# Substitutions in a minibinder for carbon monoxide dehydrogenase

The target is carbon monoxide dehydrogenase from Sulfodiicoccus acidiphilus.

Target sequence: MGVPNFPEKVASCFPGLNSINKEGDGYKISLRLGVGPIKGDFKATMKYSEVIEGKSVTINARGTGMSSNADLTARVELNDGTPLELKWAADVKVGGVLASVGSRMMEGVANKIVDELFQCLKGKLES

Starting binder: PERFRFEGSFRFSDGEIVEAKLNPPPGSFRELAEALLRALRKLIRRGDRRAILRAVKELHIPFFLVVIIALLASSSQ

All the structures and binding outcomes described here come from computation, and none has been measured.

(1) The first mutant, p.Leu40Ile, is predicted to bind about as well as the starting binder. In the binder's first helix, isoleucine rests against the target's Leu86, which leucine only grazes, but the closer fit brings no evident benefit. The starting binder remains the template, the design on which mutants are built until one improves on it.

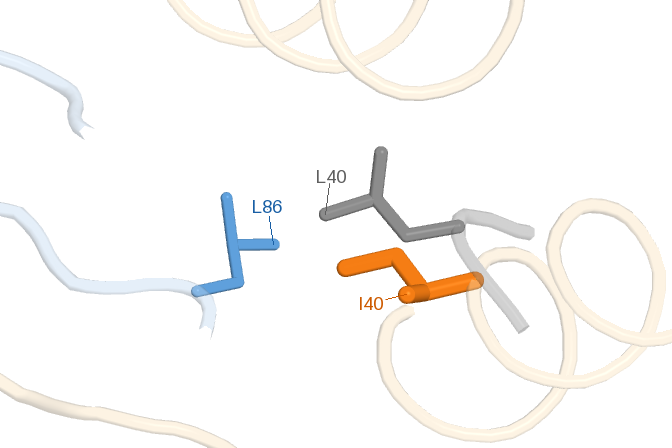
Binder substitution p.Leu40Ile, with the old side chain in gray, the new one in orange and target Leu86 in blue. Only one of the repeated predictions is pictured each time, with dashes for its possible hydrogen bonds; the description keeps to bonds found in a majority of the models.

(2) With p.Pro1Lys/p.Leu72Gly, predicted binding is essentially unchanged. The N-terminal lysine forms a hydrogen bond to target Asn69 and a salt bridge to Asp71, and lies against Val94. Glycine in the second helix gives up most of leucine's contact with that same valine, so gain and loss may cancel.

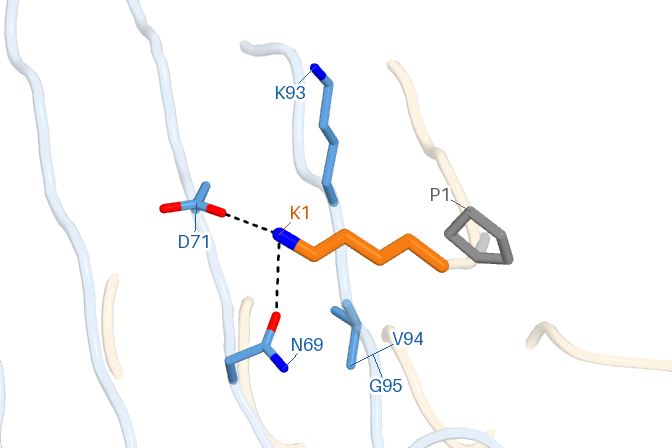
p.Pro1Lys near target Asn69, Asp71 and Val94.

(3) The substitution p.Leu72Lys also leaves the prediction level with the template. Lysine trades target Val94 for Met66 and Leu98, while binder Leu71 loses target Val92. Its long hydrocarbon stem may stand in for leucine.

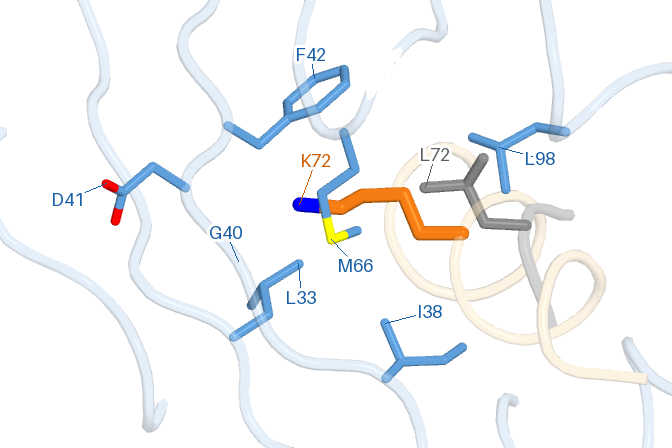
p.Leu72Lys near target Met66 and Leu98, with the old binder overlaid on the new pose.

(4) For p.Glu2Arg, binding is predicted to stay much the same. Either residue pairs the binder's first strand with target Val94 through a backbone hydrogen bond. That bond needs no particular side chain, which may be why reversing the charge is tolerated.

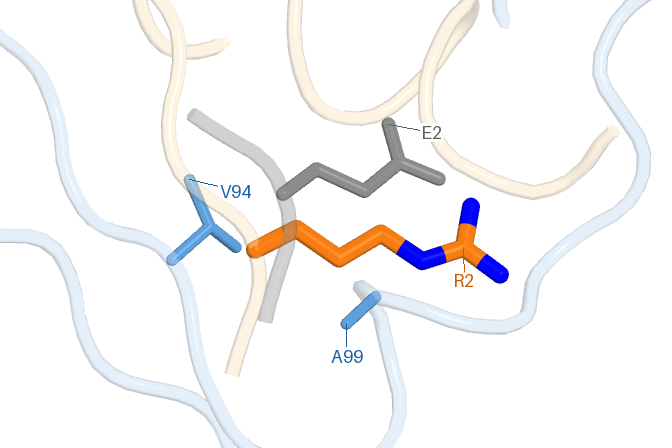
p.Glu2Arg beside target Val94 and Ala99.

(5) The mutant p.Phe10Tyr/p.Val66Ile is predicted to bind no better or worse. Tyrosine keeps the strand's backbone bond to target Leu86 but loses the contact with Trp88, which binder Phe6 picks up. In the second helix, isoleucine keeps target Val114 and exchanges Phe14 for Ile113 and Leu117, apparently an even trade of nonpolar partners.

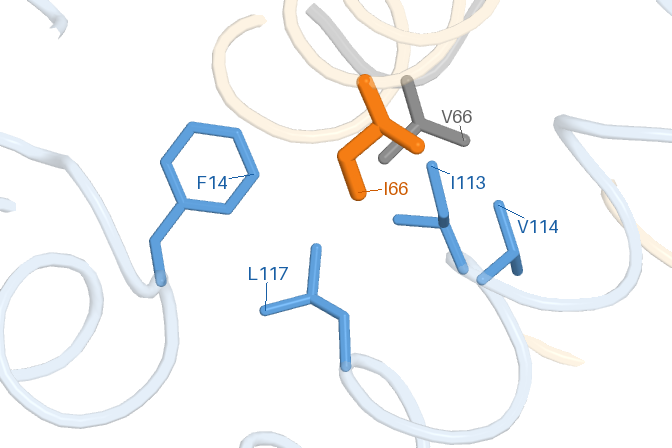
p.Val66Ile among target Phe14, Ile113, Val114 and Leu117.

(6) Combining p.Glu31Asp/p.Gln77Asn makes little difference to predicted binding. Each side chain becomes one carbon shorter and keeps its chemistry. Neither acid at position 31, in the first helix, finds a lasting partner, and the C-terminal asparagine only brushes target Met105.

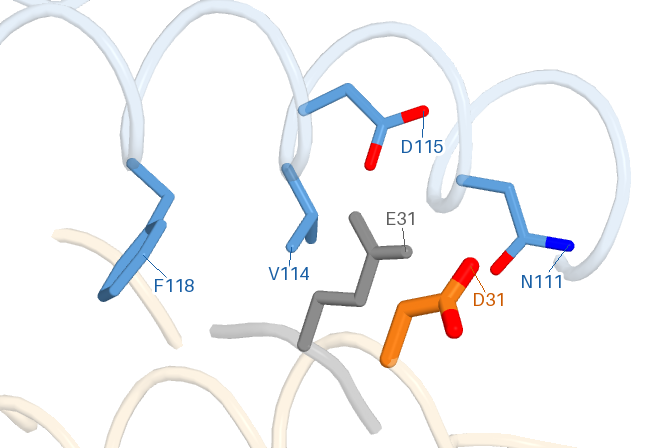
p.Glu31Asp with target Asn111, Val114, Asp115 and Phe118.

(7) The prediction for p.Arg49Gln/p.Val66Leu roughly matches the template. In the second helix, glutamine replaces the salt bridge to target Asp80 with a hydrogen bond and adds contacts with Gly54 and Leu84, perhaps making up for the lost charge. Position 66 switches from target Phe14 and Val114 to Ala70 and Leu72, still in nonpolar company.

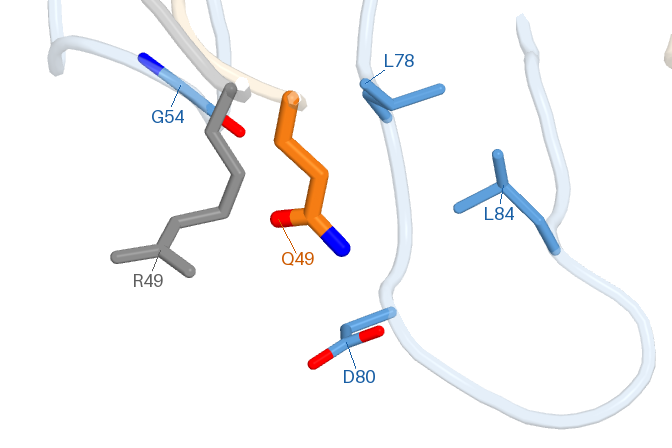
p.Arg49Gln among target Gly54, Leu78, Asp80 and Leu84.

(8) The mutant p.Phe6Glu/p.Arg38Glu is predicted to bind worse. It cannot be placed reliably on the target, so its contacts are unknown. In the template, Phe6 bonds to the backbone of target Ala90 and leans on Val92, while binder Arg38 has no stable partner. Putting a charge against nonpolar surface is a plausible cause, though neither substitution is tested alone.

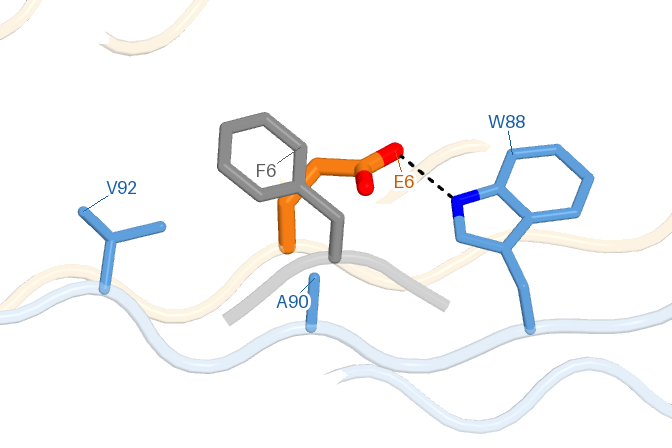
p.Phe6Glu with target Trp88, Ala90 and Val92.

(9) With p.Gly8Val/p.Glu31Arg, predicted binding holds about steady. Valine keeps the strand's backbone bond to target Trp88 and adds side-chain contact, while arginine forms a salt bridge with target Asp115. Losses elsewhere may offset these gains, since binder Phe10 leaves that tryptophan and binder Leu71 leaves target Val92.

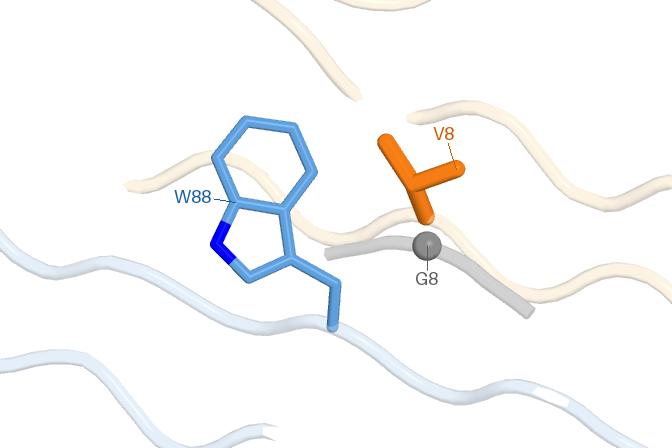
p.Gly8Val beside target Trp88.

(10) The substitution p.Lys57Asp makes predicted binding worse. The template's lysine, in the second helix, lies along target Tyr48 and Val57, and its backbone hydrogen-bonds to the tyrosine. Aspartate is short and oppositely charged, so it may be unable to cover that surface, but the mutant has no dependable modelled pose to confirm this.

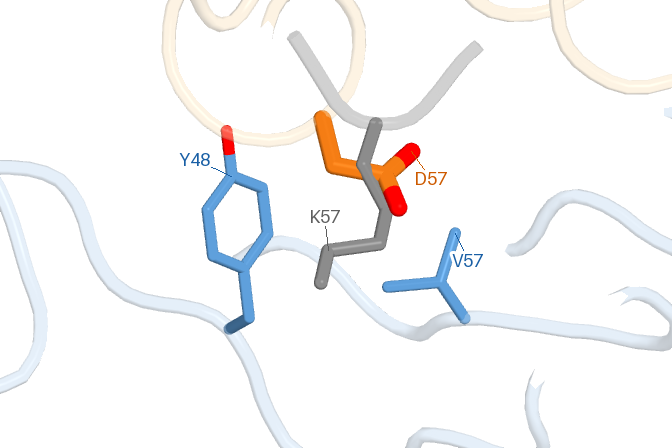
p.Lys57Asp with target Tyr48 and Val57.

(11) The pair p.Glu31Asp/p.Leu53Pro is predicted to bind much like the template. Aspartate again finds no regular partner. Proline, which tends to disturb helices, loses leucine's contacts with target Gly54 and Lys55 and only skims Leu78. The binder shifts, bringing its first helix against target Ala110, Phe118 and Leu125 at new points, which may compensate.

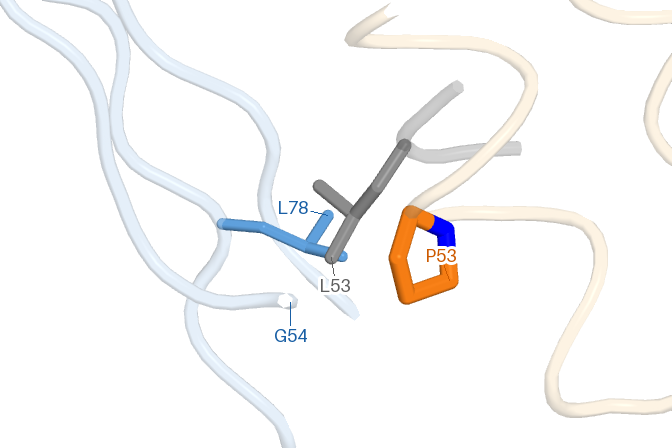
p.Leu53Pro near target Gly54 and Leu78, with the old binder overlaid on the new pose.

(12) On its own, p.Glu31Arg is predicted to bind better, and this mutant becomes the template. Where glutamate had no steady contact, arginine hydrogen-bonds to target Asn111. Binder Phe6 also gains target Trp88, and binder Arg50 forms a salt bridge with target Glu53. A long, positive hydrogen-bond donor probably suits this target helix, which carries Glu107 and Asp115. In mutant 9, the accompanying valine may have masked the benefit.

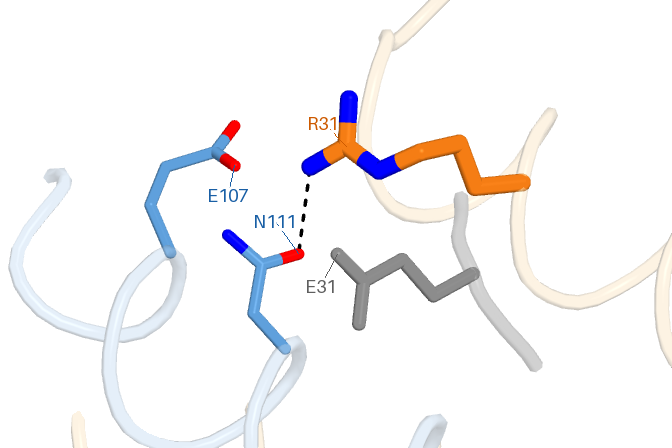
p.Glu31Arg near target Glu107 and Asn111, with the old binder overlaid on the new pose.

(13) For p.Leu72Tyr, the prediction is worse binding. In the new template, this leucine sits among target Ile38, Met66 and Leu98. Tyrosine instead touches and hydrogen-bonds to target Ser68, and binder Phe6 loses target Trp88. Since glycine and lysine were tolerated on the earlier template, the trouble may lie in accommodating tyrosine more than in losing leucine.

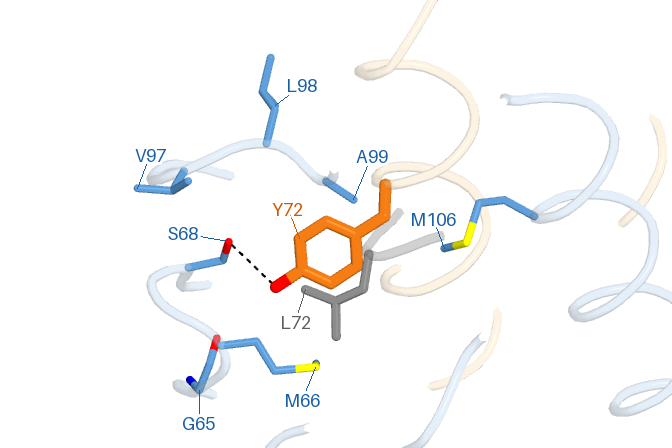
p.Leu72Tyr near target Met66, Ser68 and Leu98.

(14) The mutant p.Arg11Trp shows no real change in predicted binding. Tryptophan loses this strand position's salt bridge to target Glu85 but still covers both Pro83 and Glu85. The charge pair seems dispensable when a large side chain keeps the packing.

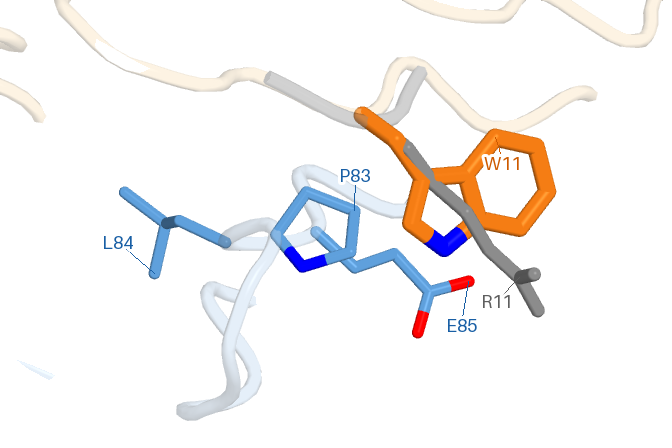
p.Arg11Trp beside target Pro83, Leu84 and Glu85.

(15) With p.Glu2Leu/p.Ser9Thr, the binder is predicted to bind far better, and both substitutions join Arg31 in the template. Leucine keeps glutamate's backbone bond to target Val94 and its contact with Ala99, while threonine settles against target Glu85, which serine hardly reaches. Elsewhere, binder Phe6, Ser28 and His60 gain target Ala90, Ala110 and Leu72, respectively. Leucine may suit the largely nonpolar target loop, and threonine generally favors strands. Still, the modest local changes do not fully explain so large a gain, and neither substitution can be credited alone.

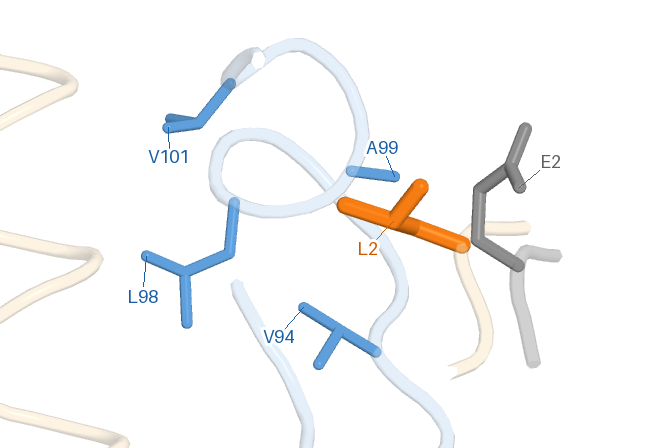
p.Glu2Leu among target Val94, Leu98, Ala99 and Val101.

(16) Predicted binding stays about level with p.Ile69Gln/p.Leu72Phe, both in the second helix. Glutamine keeps target Phe14 and swaps Ile113 for Leu33. Phenylalanine retains target Leu33, Met66 and Leu98, trading Ile38 for Gly34 and Val35. Unlike tyrosine, it stays in this nonpolar patch, which suggests that a ring can fit, although the template and the accompanying substitution differ.

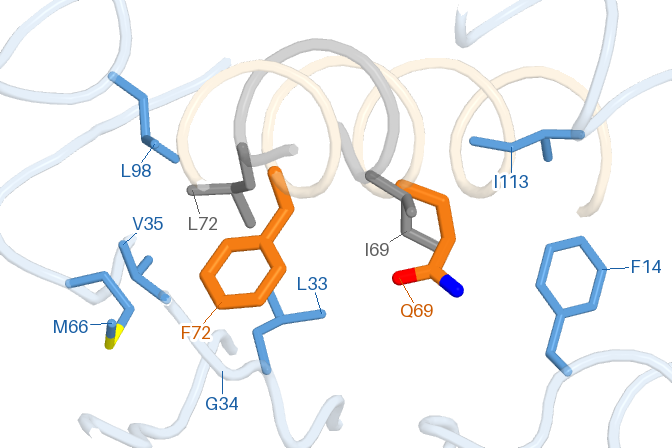
p.Ile69Gln/p.Leu72Phe near target Phe14, Leu33, Met66, Leu98 and Ile113.

(17) The mutant p.Leu59Tyr is predicted to bind worse. Leucine, in the second helix, makes only glancing contact with the target's Phe6, and tyrosine makes none that persists. The cost may be indirect, as binder Arg31 loses its hydrogen bond to target Asn111 and the binder's own Phe6 loses its packing against target Ala90.

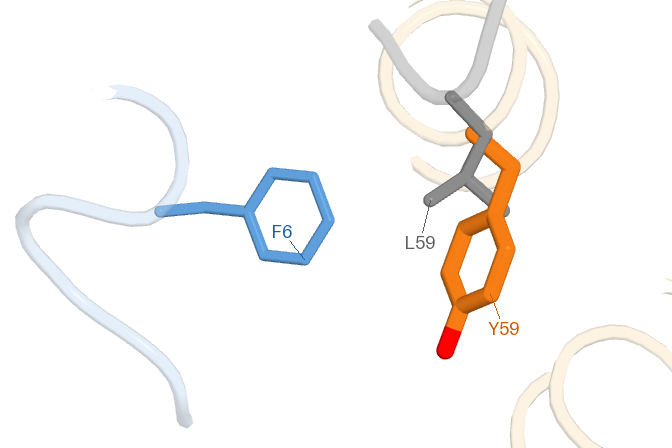
p.Leu59Tyr with the target's Phe6.

(18) For p.Ile61Met/p.Gln77Met, predicted binding is far worse. Ile61, in the second helix, nestles among target Phe6, Ile20, Tyr27, Ile29 and Met46, of which methionine keeps only Ile20 and Met46. At the C-terminus, the other methionine loses target Met105 and scarcely reaches Val109. Branched isoleucine may fill its pocket better than a flexible chain does, but either substitution could contribute to the drop.

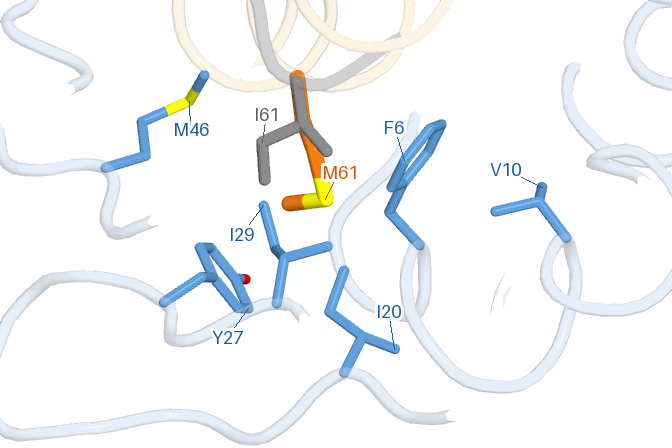
p.Ile61Met among target Phe6, Val10, Ile20, Tyr27, Ile29 and Met46.

(19) The mutant p.Arg54Glu/p.His60Thr is predicted to bind better, and both second-helix substitutions are kept. Arginine only brushes target Met1 and Gly2, and glutamate has no consistent partner. Threonine keeps target Ile59, gives up Met46 and Leu72, and hydrogen-bonds to Tyr48 where histidine bonded to Trp88. A small hydroxyl-bearing residue may fit better here, though the charge reversal could also matter.

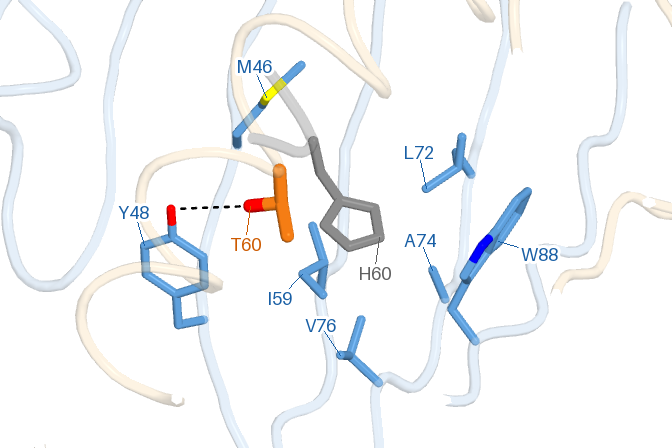
p.His60Thr near target Met46, Tyr48, Ile59, Leu72 and Trp88.

The best design overall carries p.Glu2Leu/p.Ser9Thr/p.Glu31Arg/p.Arg54Glu/p.His60Thr. It is predicted to bind far better than the starting binder, and its interface is modelled with confidence.

Final binder: PLRFRFEGTFRFSDGEIVEAKLNPPPGSFRRLAEALLRALRKLIRRGDRRAILEAVKELTIPFFLVVIIALLASSSQ

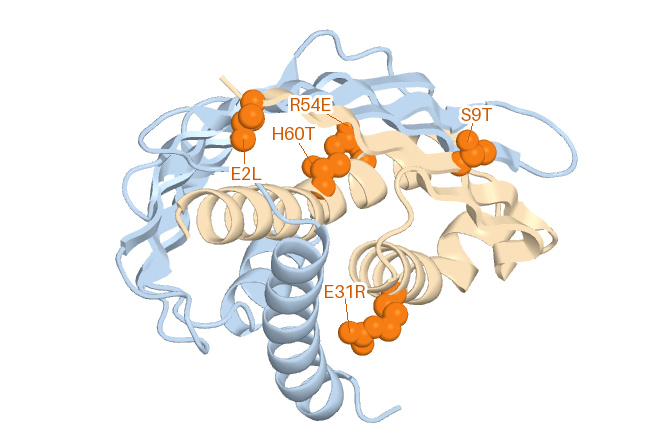
The final complex, with the target in pale blue, the binder in pale orange and the side chains that differ from the start as orange spheres.

The predictions favor a binder that pairs a strand with the target and lays nonpolar helical surface beside it. The even-numbered binder residues from 2 to 12 make backbone hydrogen bonds along the target from Val94 to Leu84. On this strand, Leu2 and Thr9 are favored as a pair, and Phe6 supplies a ring against target Trp88, Val92 and Met106. In the first helix, position 31 does better with arginine than with an acid, reaching target Asn111 and Asp115.

In the binder's second helix, the favored pattern is a long Lys57 over target Tyr48, a small polar Thr60 together with Glu54, and a branched Ile61 against target Tyr27 and Met46. Binder Phe64, Leu65, Ile68 and Ile69 continue the nonpolar face. Binder positions 11, 49 and 66 appear more forgiving.

The predictions argue against aspartate at binder position 57 and tyrosine at 59 or 72, and against the combinations of glutamates at 6 and 38 or methionines at 61 and 77. A new hydrogen bond or salt bridge is not enough reason to keep a substitution, since several mutants gain one without any improvement in predicted binding.